Client: The target is an arsenate reductase family protein from Puniceicoccales, possibly a single domain: MKQEGNYSGETKGIVSLYGKAGCQGNARQVKQLKSAGYVVQFIDLLSRKLEASELTKFTSDRPLHDCVNQRAPLITSGEFDPSTLDEDDLLQAMVENPILIKRPLLFYRGHFACGFDHPLVEQLLGETPPELGCQKHDACNHN

The starting minibinder is: QAAEEDEEADLFQSDDPNVIASMTDQQLELLIEYNLERYRAGLGSAEIDEQSRMLRQERRQRLAARRRAA

A model of the two together, with the target as the first chain:
Amino acid sequence: MKQEGNYSGETKGIVSLYGKAGCQGNARQVKQLKSAGYVVQFIDLLSRKLEASELTKFTSDRPLHDCVNQRAPLITSGEFDPSTLDEDDLLQAMVENPILIKRPLLFYRGHFACGFDHPLVEQLLGETPPELGCQKHDACNHN
Amino acid sequence: QAAEEDEEADLFQSDDPNVIASMTDQQLELLIEYNLERYRAGLGSAEIDEQSRMLRQERRQRLAARRRAA
Repeated sequence: MKQEGNYSGETKGIVSLYGKAGCQGNARQVKQLKSAGYVVQFIDLLSRKLEASELTKFTSDRPLHDCVNQRAPLITSGEFDPSTLDEDDLLQAMVENPILIKRPLLFYRGHFACGFDHPLVEQLLGETPPELGCQKHDACNHN
Repeated sequence: QAAEEDEEADLFQSDDPNVIASMTDQQLELLIEYNLERYRAGLGSAEIDEQSRMLRQERRQRLAARRRAA
């Protein structure tokens, strides 16, 4: 049987893209990553319901306030102001209201990112994909 | 009707044995490795564990079938 599509040949591996179902921006980002040679696993942030300990893996390399979706209706209406919260309270608000999370969240071979403007995206869209990321339980600690 | 065809169903999120049986060897290995990477990164779940078990069982069955054909 003959298969047509992006899954049938050489691939740079699987990128997890956490986004919002129906969001045109996230759909364009998926297409861009597929065109670059990745298989993309779309994960609905509203259904996946990340815990605080999971969310921090994506956000910890930048200030948490830079990981807020400033276009969320709660914020643009003036109803919610994330600048009034410390990081612990902000993190909890984002866990409880995933629409507040800057999209997409990305995972690729141990690398985490929040936002399509993250340096990881430049690496993914470059000619050479990032190498497997170091994990706490891996042998990365020996010479 | 056609809406399901316009959404790319994520082959790699399926726990349907028929979908898993239809994967190429490359897809099977890719998803096994992807699930291990997520587990090692602290993104594991009972659903991922179950899918991983089914994928490895399918891989074992294919290997056994090749030994019989050899």

Consultant: All structures and binding outcomes here are computed predictions, not laboratory measurements.

Client: What happens with E8R and L30F in the binder?

Consultant: The design ranks far lower, with no reliable bound arrangement. In the template, our best design so far, E8 forms a salt bridge with target K34 and L30 rests against target T11 and I14. Arginine may repel that lysine, and phenylalanine may crowd the surface.

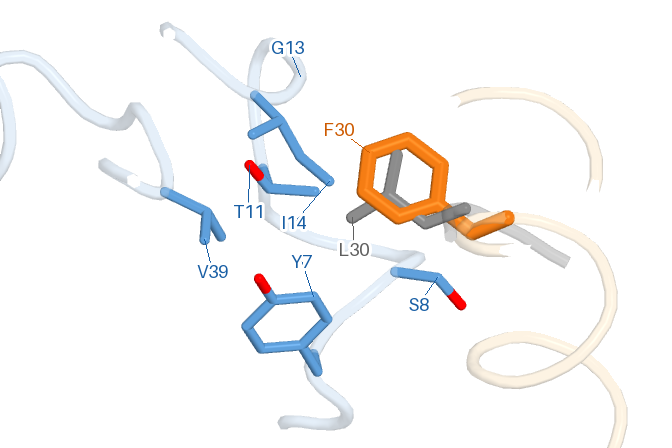
L30F near target Y7, T11 and I14, with the old side chain gray, the new one orange and target residues blue. Only one of the repeated predictions is pictured each time, with dashes for its possible hydrogen bonds; the description keeps to bonds found in a majority of the models.

Client: And L30N with A41H?

Consultant: They are predicted to weaken binding. Polar N30 only grazes target T11 and I14. The binder shifts, and H41 keeps alanine's contact with target F112 but loses F107 and a backbone hydrogen bond to Q135. Either loss of packing could matter.

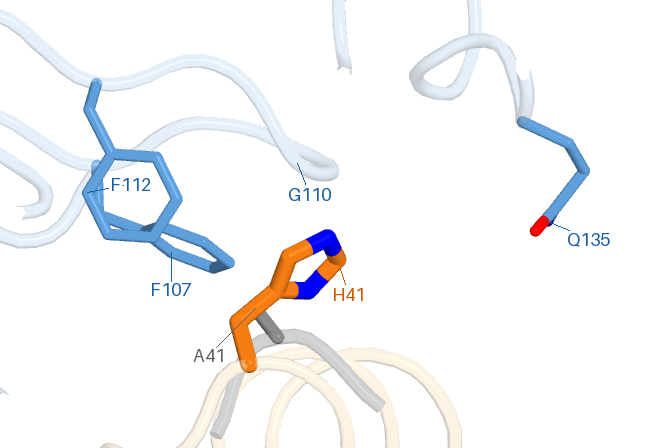
A41H beside target F107, F112 and Q135.

Client: How about E8Q, Y34H and L43I?

Consultant: The ranking is about level, so the template stays. Q8 gives up the salt bridge. H34 retains tyrosine's contact with target I14 and hydrogen bond to S16, while adding packing on F107 and a hydrogen bond to Q41. Isoleucine, as large and hydrophobic as leucine, preserves the loop's contacts with target E54, F58, F107 and F112.

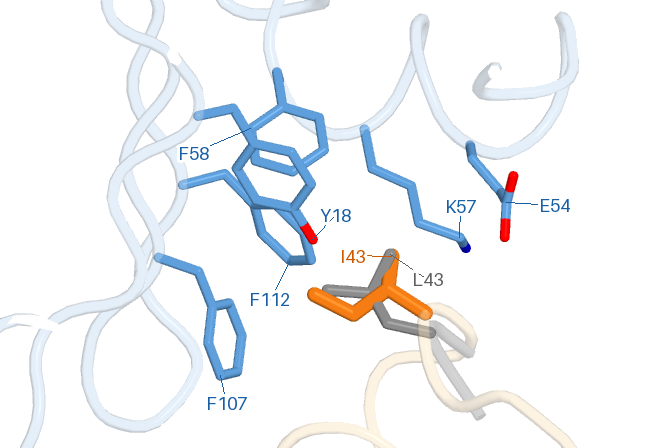
L43I among target E54, F58, F107 and F112.

Client: What do E8A, Q13M and L43V do?

Consultant: They are predicted to diminish binding. M13, in the first helix, settles against target Q41, but A8 cannot form the salt bridge and the shorter V43 no longer reaches target E54. Since the previous design also lacks that bridge, valine is a plausible, unproven cause.

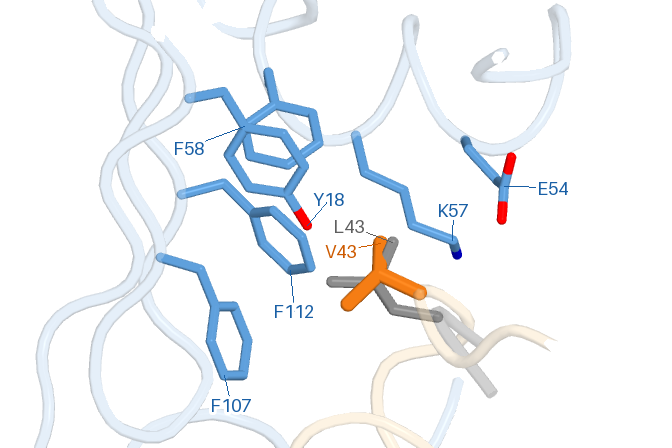
L43V with target E54, F58, F107 and F112.

Client: And R38Y, A41K and L43F?

Consultant: This combination is computed to be highly unfavorable, and no dependable pose emerges. All three original residues lie against target F107, so bulkier replacements at 41 and 43 may overfill that aromatic patch.

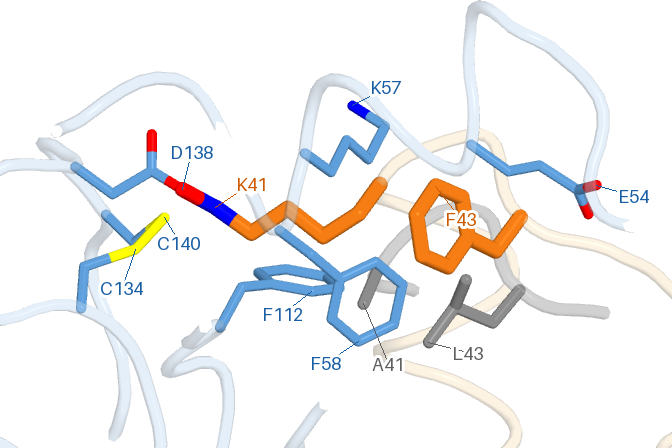
L43F and A41K near target E54, K57, F58 and F112.

Client: What about Q13Y, Q27A and A41S?

Consultant: Predicted binding is essentially unchanged, and we keep the template. The binder shifts, Y13 leans on target Q41, and A27 loses a faint contact with target Y7. Serine, nearly as small as alanine, still fits against target F107 and F112, though the backbone hydrogen bond to Q135 goes.

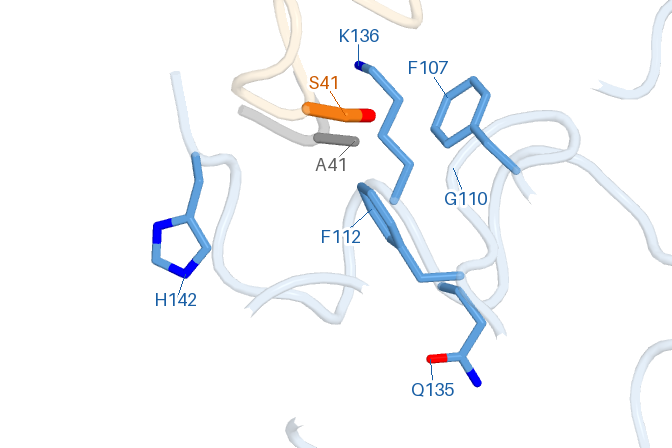
A41S beside target F107, F112 and Q135.

Client: And F12Y with Q27S?

Consultant: The design is predicted to bind more weakly. F12 sits against target Y7, I14 and V39, with a backbone hydrogen bond to Q41, whereas Y12 has no lasting contact in the shifted pose. Its hydroxyl may suit that hydrophobic patch poorly. S27 does hydrogen-bond to the backbone of target Y7.

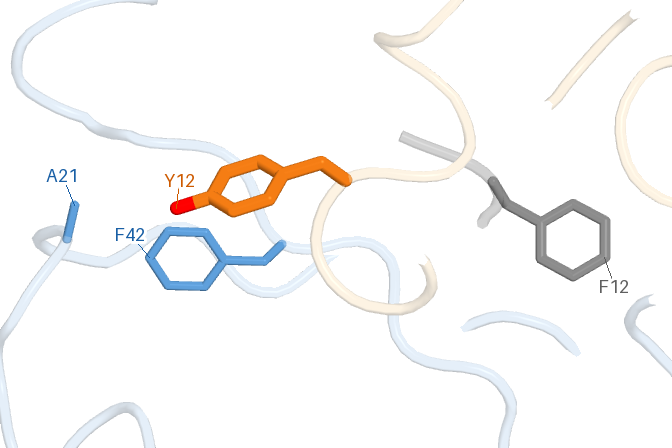
F12Y near target A21 and F42, with the old binder laid onto the new pose.

Client: How do F12L, E37S and R38E fare?

Consultant: Together they rank lower. L12 still meets target I14, V39 and Q41 but misses Y7. S37 keeps target F107 while losing glutamate's contact with L132 and salt bridge to R109. E38 gains a hydrogen bond to target S16, apparently too little to compensate.

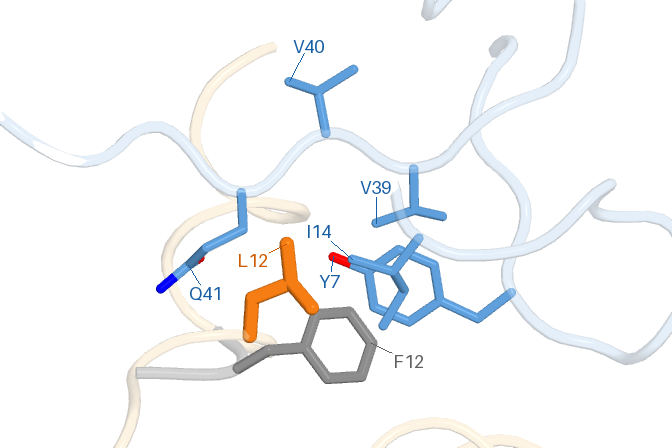
F12L against target Y7, I14, V39 and Q41.

Client: What comes of F12S and A41L?

Consultant: They are predicted to weaken binding sharply, leaving no trustworthy pose. Serine removes the ring that covers target I14 and V39, while leucine may be too big beside target F107 and F112.

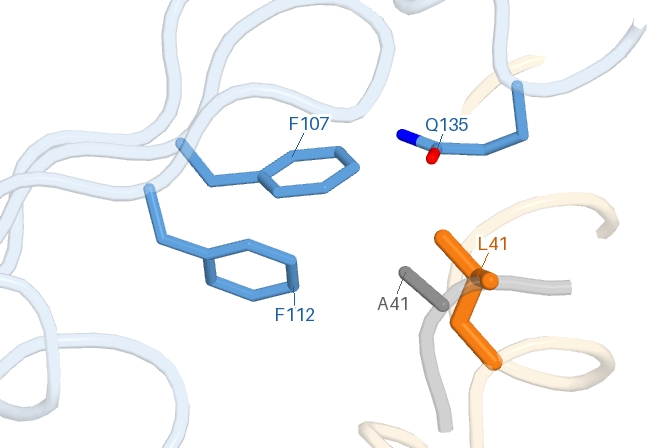
A41L near target F107, F112 and Q135.

Client: And E37Y with L43Q?

Consultant: This design ranks much lower, and its placement is uncertain. Tyrosine cannot replace the salt bridge to target R109, and glutamine puts a polar amide where leucine meets target F58, F107 and F112. Either could be responsible.

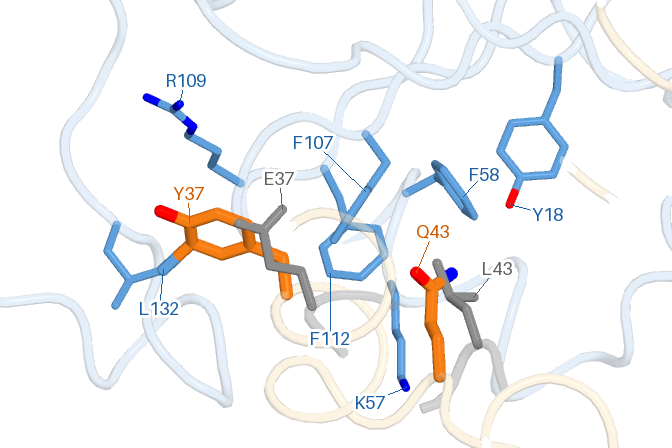
L43Q and E37Y near target F58, F107, R109 and F112.

Client: What about E8N, Q13N and Y34H?

Consultant: The set is computed to be unfavorable. Uncharged N8 only brushes target K34, and N13 hardly reaches target F42. H34 still hydrogen-bonds to target S16 but loses tyrosine's contact with Q41. Y34H also appears in an earlier level design, so its surroundings may matter.

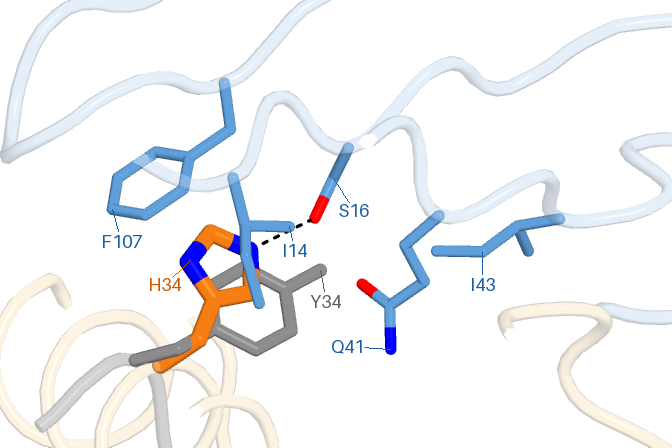
Y34H among target I14, S16, Q41 and F107.

Client: And T24S, E37D and A41K?

Consultant: They are predicted to diminish binding greatly, with no credible pose. T24, in a loop, only skims target Q3, and aspartate preserves the charge at 37. Suspicion therefore falls on the long, charged lysine beside target F107 and F112, although it is never tested alone.

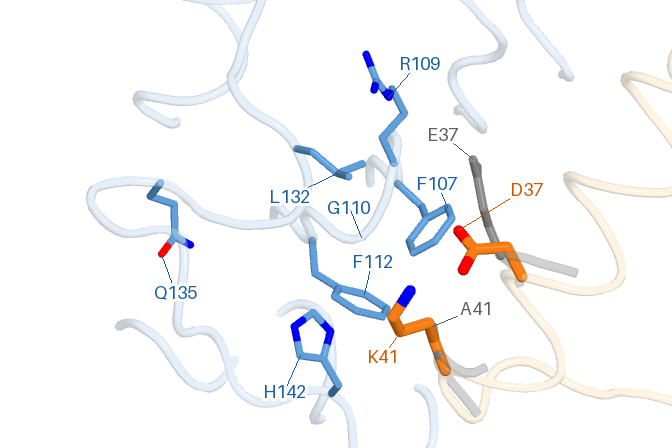
A41K and E37D near target F107, R109 and F112.

Client: What do T24P and Q26P do?

Consultant: They are predicted to boost binding, and this becomes the template. P24 has no persistent contact, and P26 trades a hydrogen bond to the backbone of target G9 for a light touch on S8. The binder shifts, however, and its Y34 and R38 both gain hydrogen bonds to target Q41. The prolines may stiffen the loop and the start of the third helix in a helpful shape.

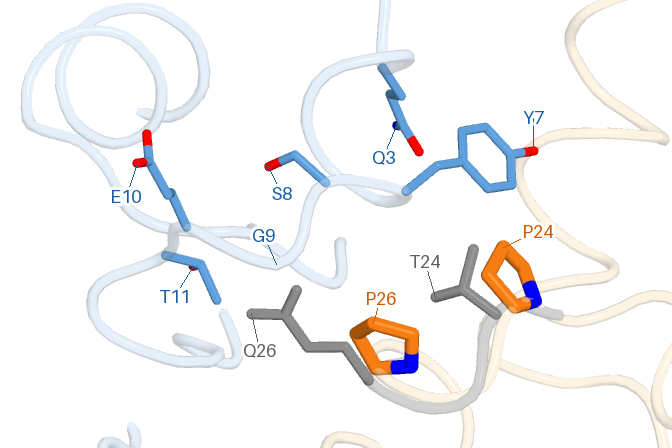
Q26P and T24P near target Q3, Y7, S8 and G9.

Client: Building on that, how about E4Q, Q27F and L30A?

Consultant: The design is predicted to bind more tightly, so all three carry into the template. Q4 only grazes the target's N-terminus, but F27 lays a ring against target Y7 and V39, where glutamine had no stable contact. A30 keeps target I14 while releasing T11, and binder L31 now reaches I14 too. This hydrophobic packing may outweigh the lost salt bridge between binder E37 and target R109.

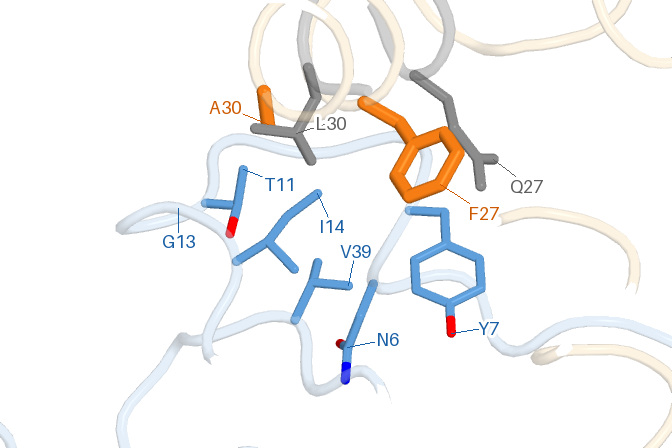
L30A and Q27F near target Y7, T11, I14 and V39.

Client: And E37D with R38M?

Consultant: The pair is predicted to weaken binding. The shorter D37 touches target F107 and R109 but loses L132 and a hydrogen bond to Q135. M38 stays against target F107, yet lacks the donor groups arginine uses to hydrogen-bond to Q41.

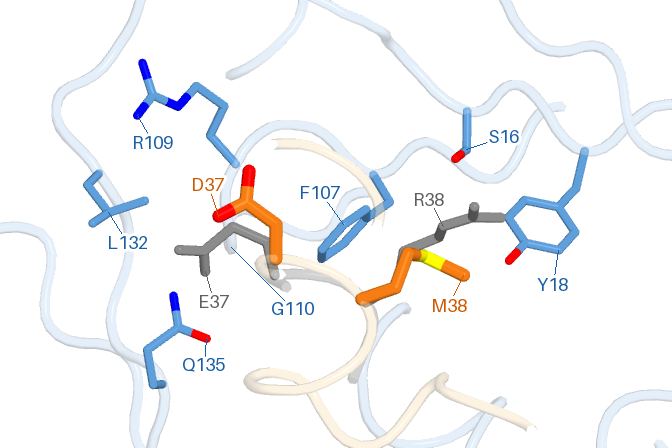
E37D and R38M near target F107, R109, L132 and Q135.

Client: What about Q1G and Y34H?

Consultant: That design ranks lower. Position 1 stays clear of the target either way, which points toward histidine. H34 keeps the hydrogen bonds to target S16 and Q41 but no longer packs against them. It also gains F107 and a hydrogen bond to the backbone of I14, so the contacts do not clearly explain the drop.

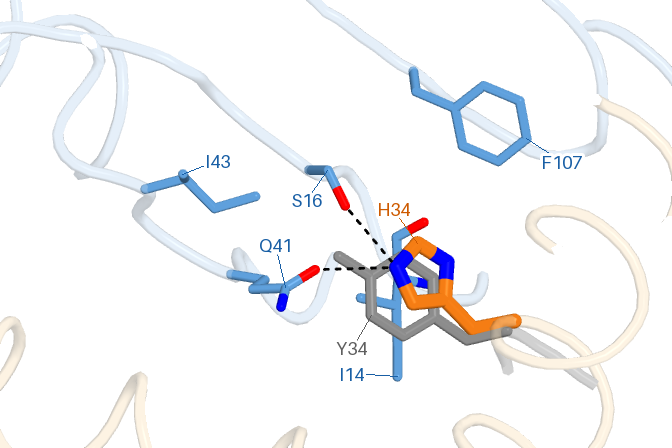
Y34H beside target I14, S16, Q41 and F107.

Client: And R38M with I48E?

Consultant: These changes are computed to be unfavorable. Position 48, in the fourth helix, has no sustained target contact before or after. M38 again forfeits the hydrogen bond to target Q41, and binder Y34 again loses packing on target S16. The repetition suggests arginine helps hold this region together.

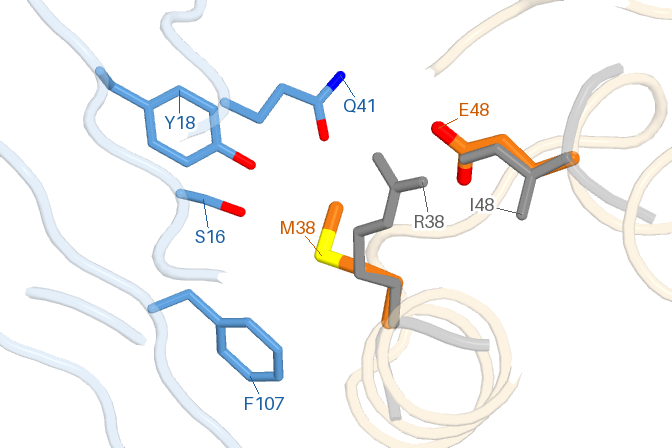
R38M and I48E, with target S16, Y18, Q41 and F107.

Client: How do M23F, Y34H and E37D compare?

Consultant: They rank about the same as the template, which stays. F23, in a loop, makes no regular target contact. H34 maintains hydrogen bonds to target S16 and Q41, while D37 meets target F107 and R109. Both are evidently tolerated here, though the contacts do not show why.

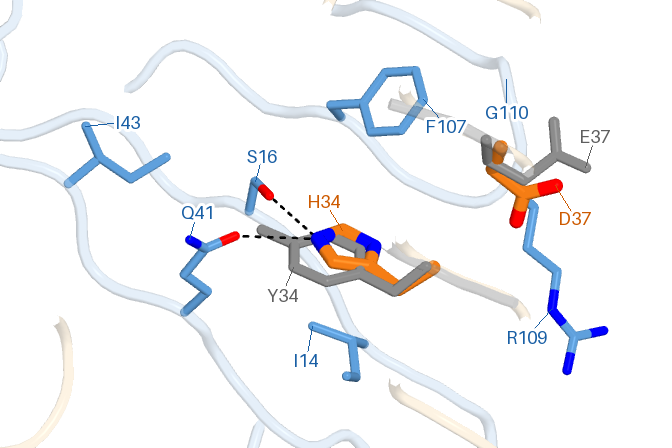
Y34H and E37D near target S16, Q41, F107 and R109.

Client: And F12L with R38Y?

Consultant: The design is predicted to bind more weakly. L12 holds target I14, V39 and Q41 but loses V40. Y38 hydrogen-bonds to target Y18 instead of Q41. Binder Y34 also loses its hydrogen bond to Q41, and binder E8 its salt bridge, so the cost may be spread out.

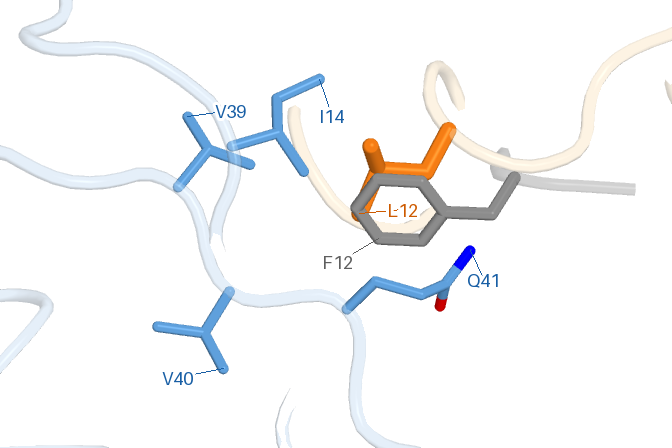
F12L against target I14, V39, V40 and Q41.

Client: Which design is best overall?

Consultant: The one carrying E4Q, T24P, Q26P, Q27F and L30A, which ranks far higher than the start and has a confidently predicted interface: QAAQEDEEADLFQSDDPNVIASMPDPFLEALIEYNLERYRAGLGSAEIDEQSRMLRQERRQRLAARRRAA

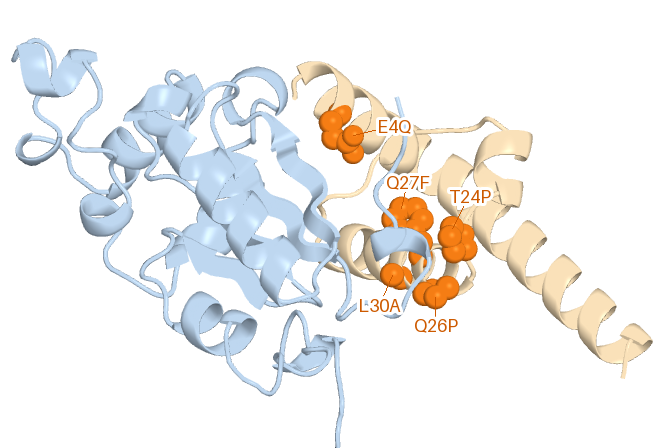
The final complex, with the target pale blue, the binder pale orange and side chains that differ from the start as orange spheres.

Client: So what does this target want from a binder?

Consultant: The predictions favor two hydrophobic contact areas with hydrogen bonds between them. Binder F12 and F27, helped by L11, A30 and L31, cover target Y7, I14 and V39. A small residue at 41, alanine or serine, sits against target F107 and F112, beside leucine or isoleucine at 43, which also reaches F58.

In between, the predictions favor binder Y34 and R38 hydrogen-bonding to target Q41, with Y34 also engaging S16. Prolines at 24 and 26 are favored as a pair. At the edges, binder E8 and E33 pair with target K34 and R109, while E37 meets F107, L132 and Q135. Histidine at 34 and aspartate at 37 are only sometimes tolerated.

Avoid bulk at 41, valine, phenylalanine or glutamine at 43, and replacing F12 or R38. Every such design ranks lower, though each carries other changes that may share the blame.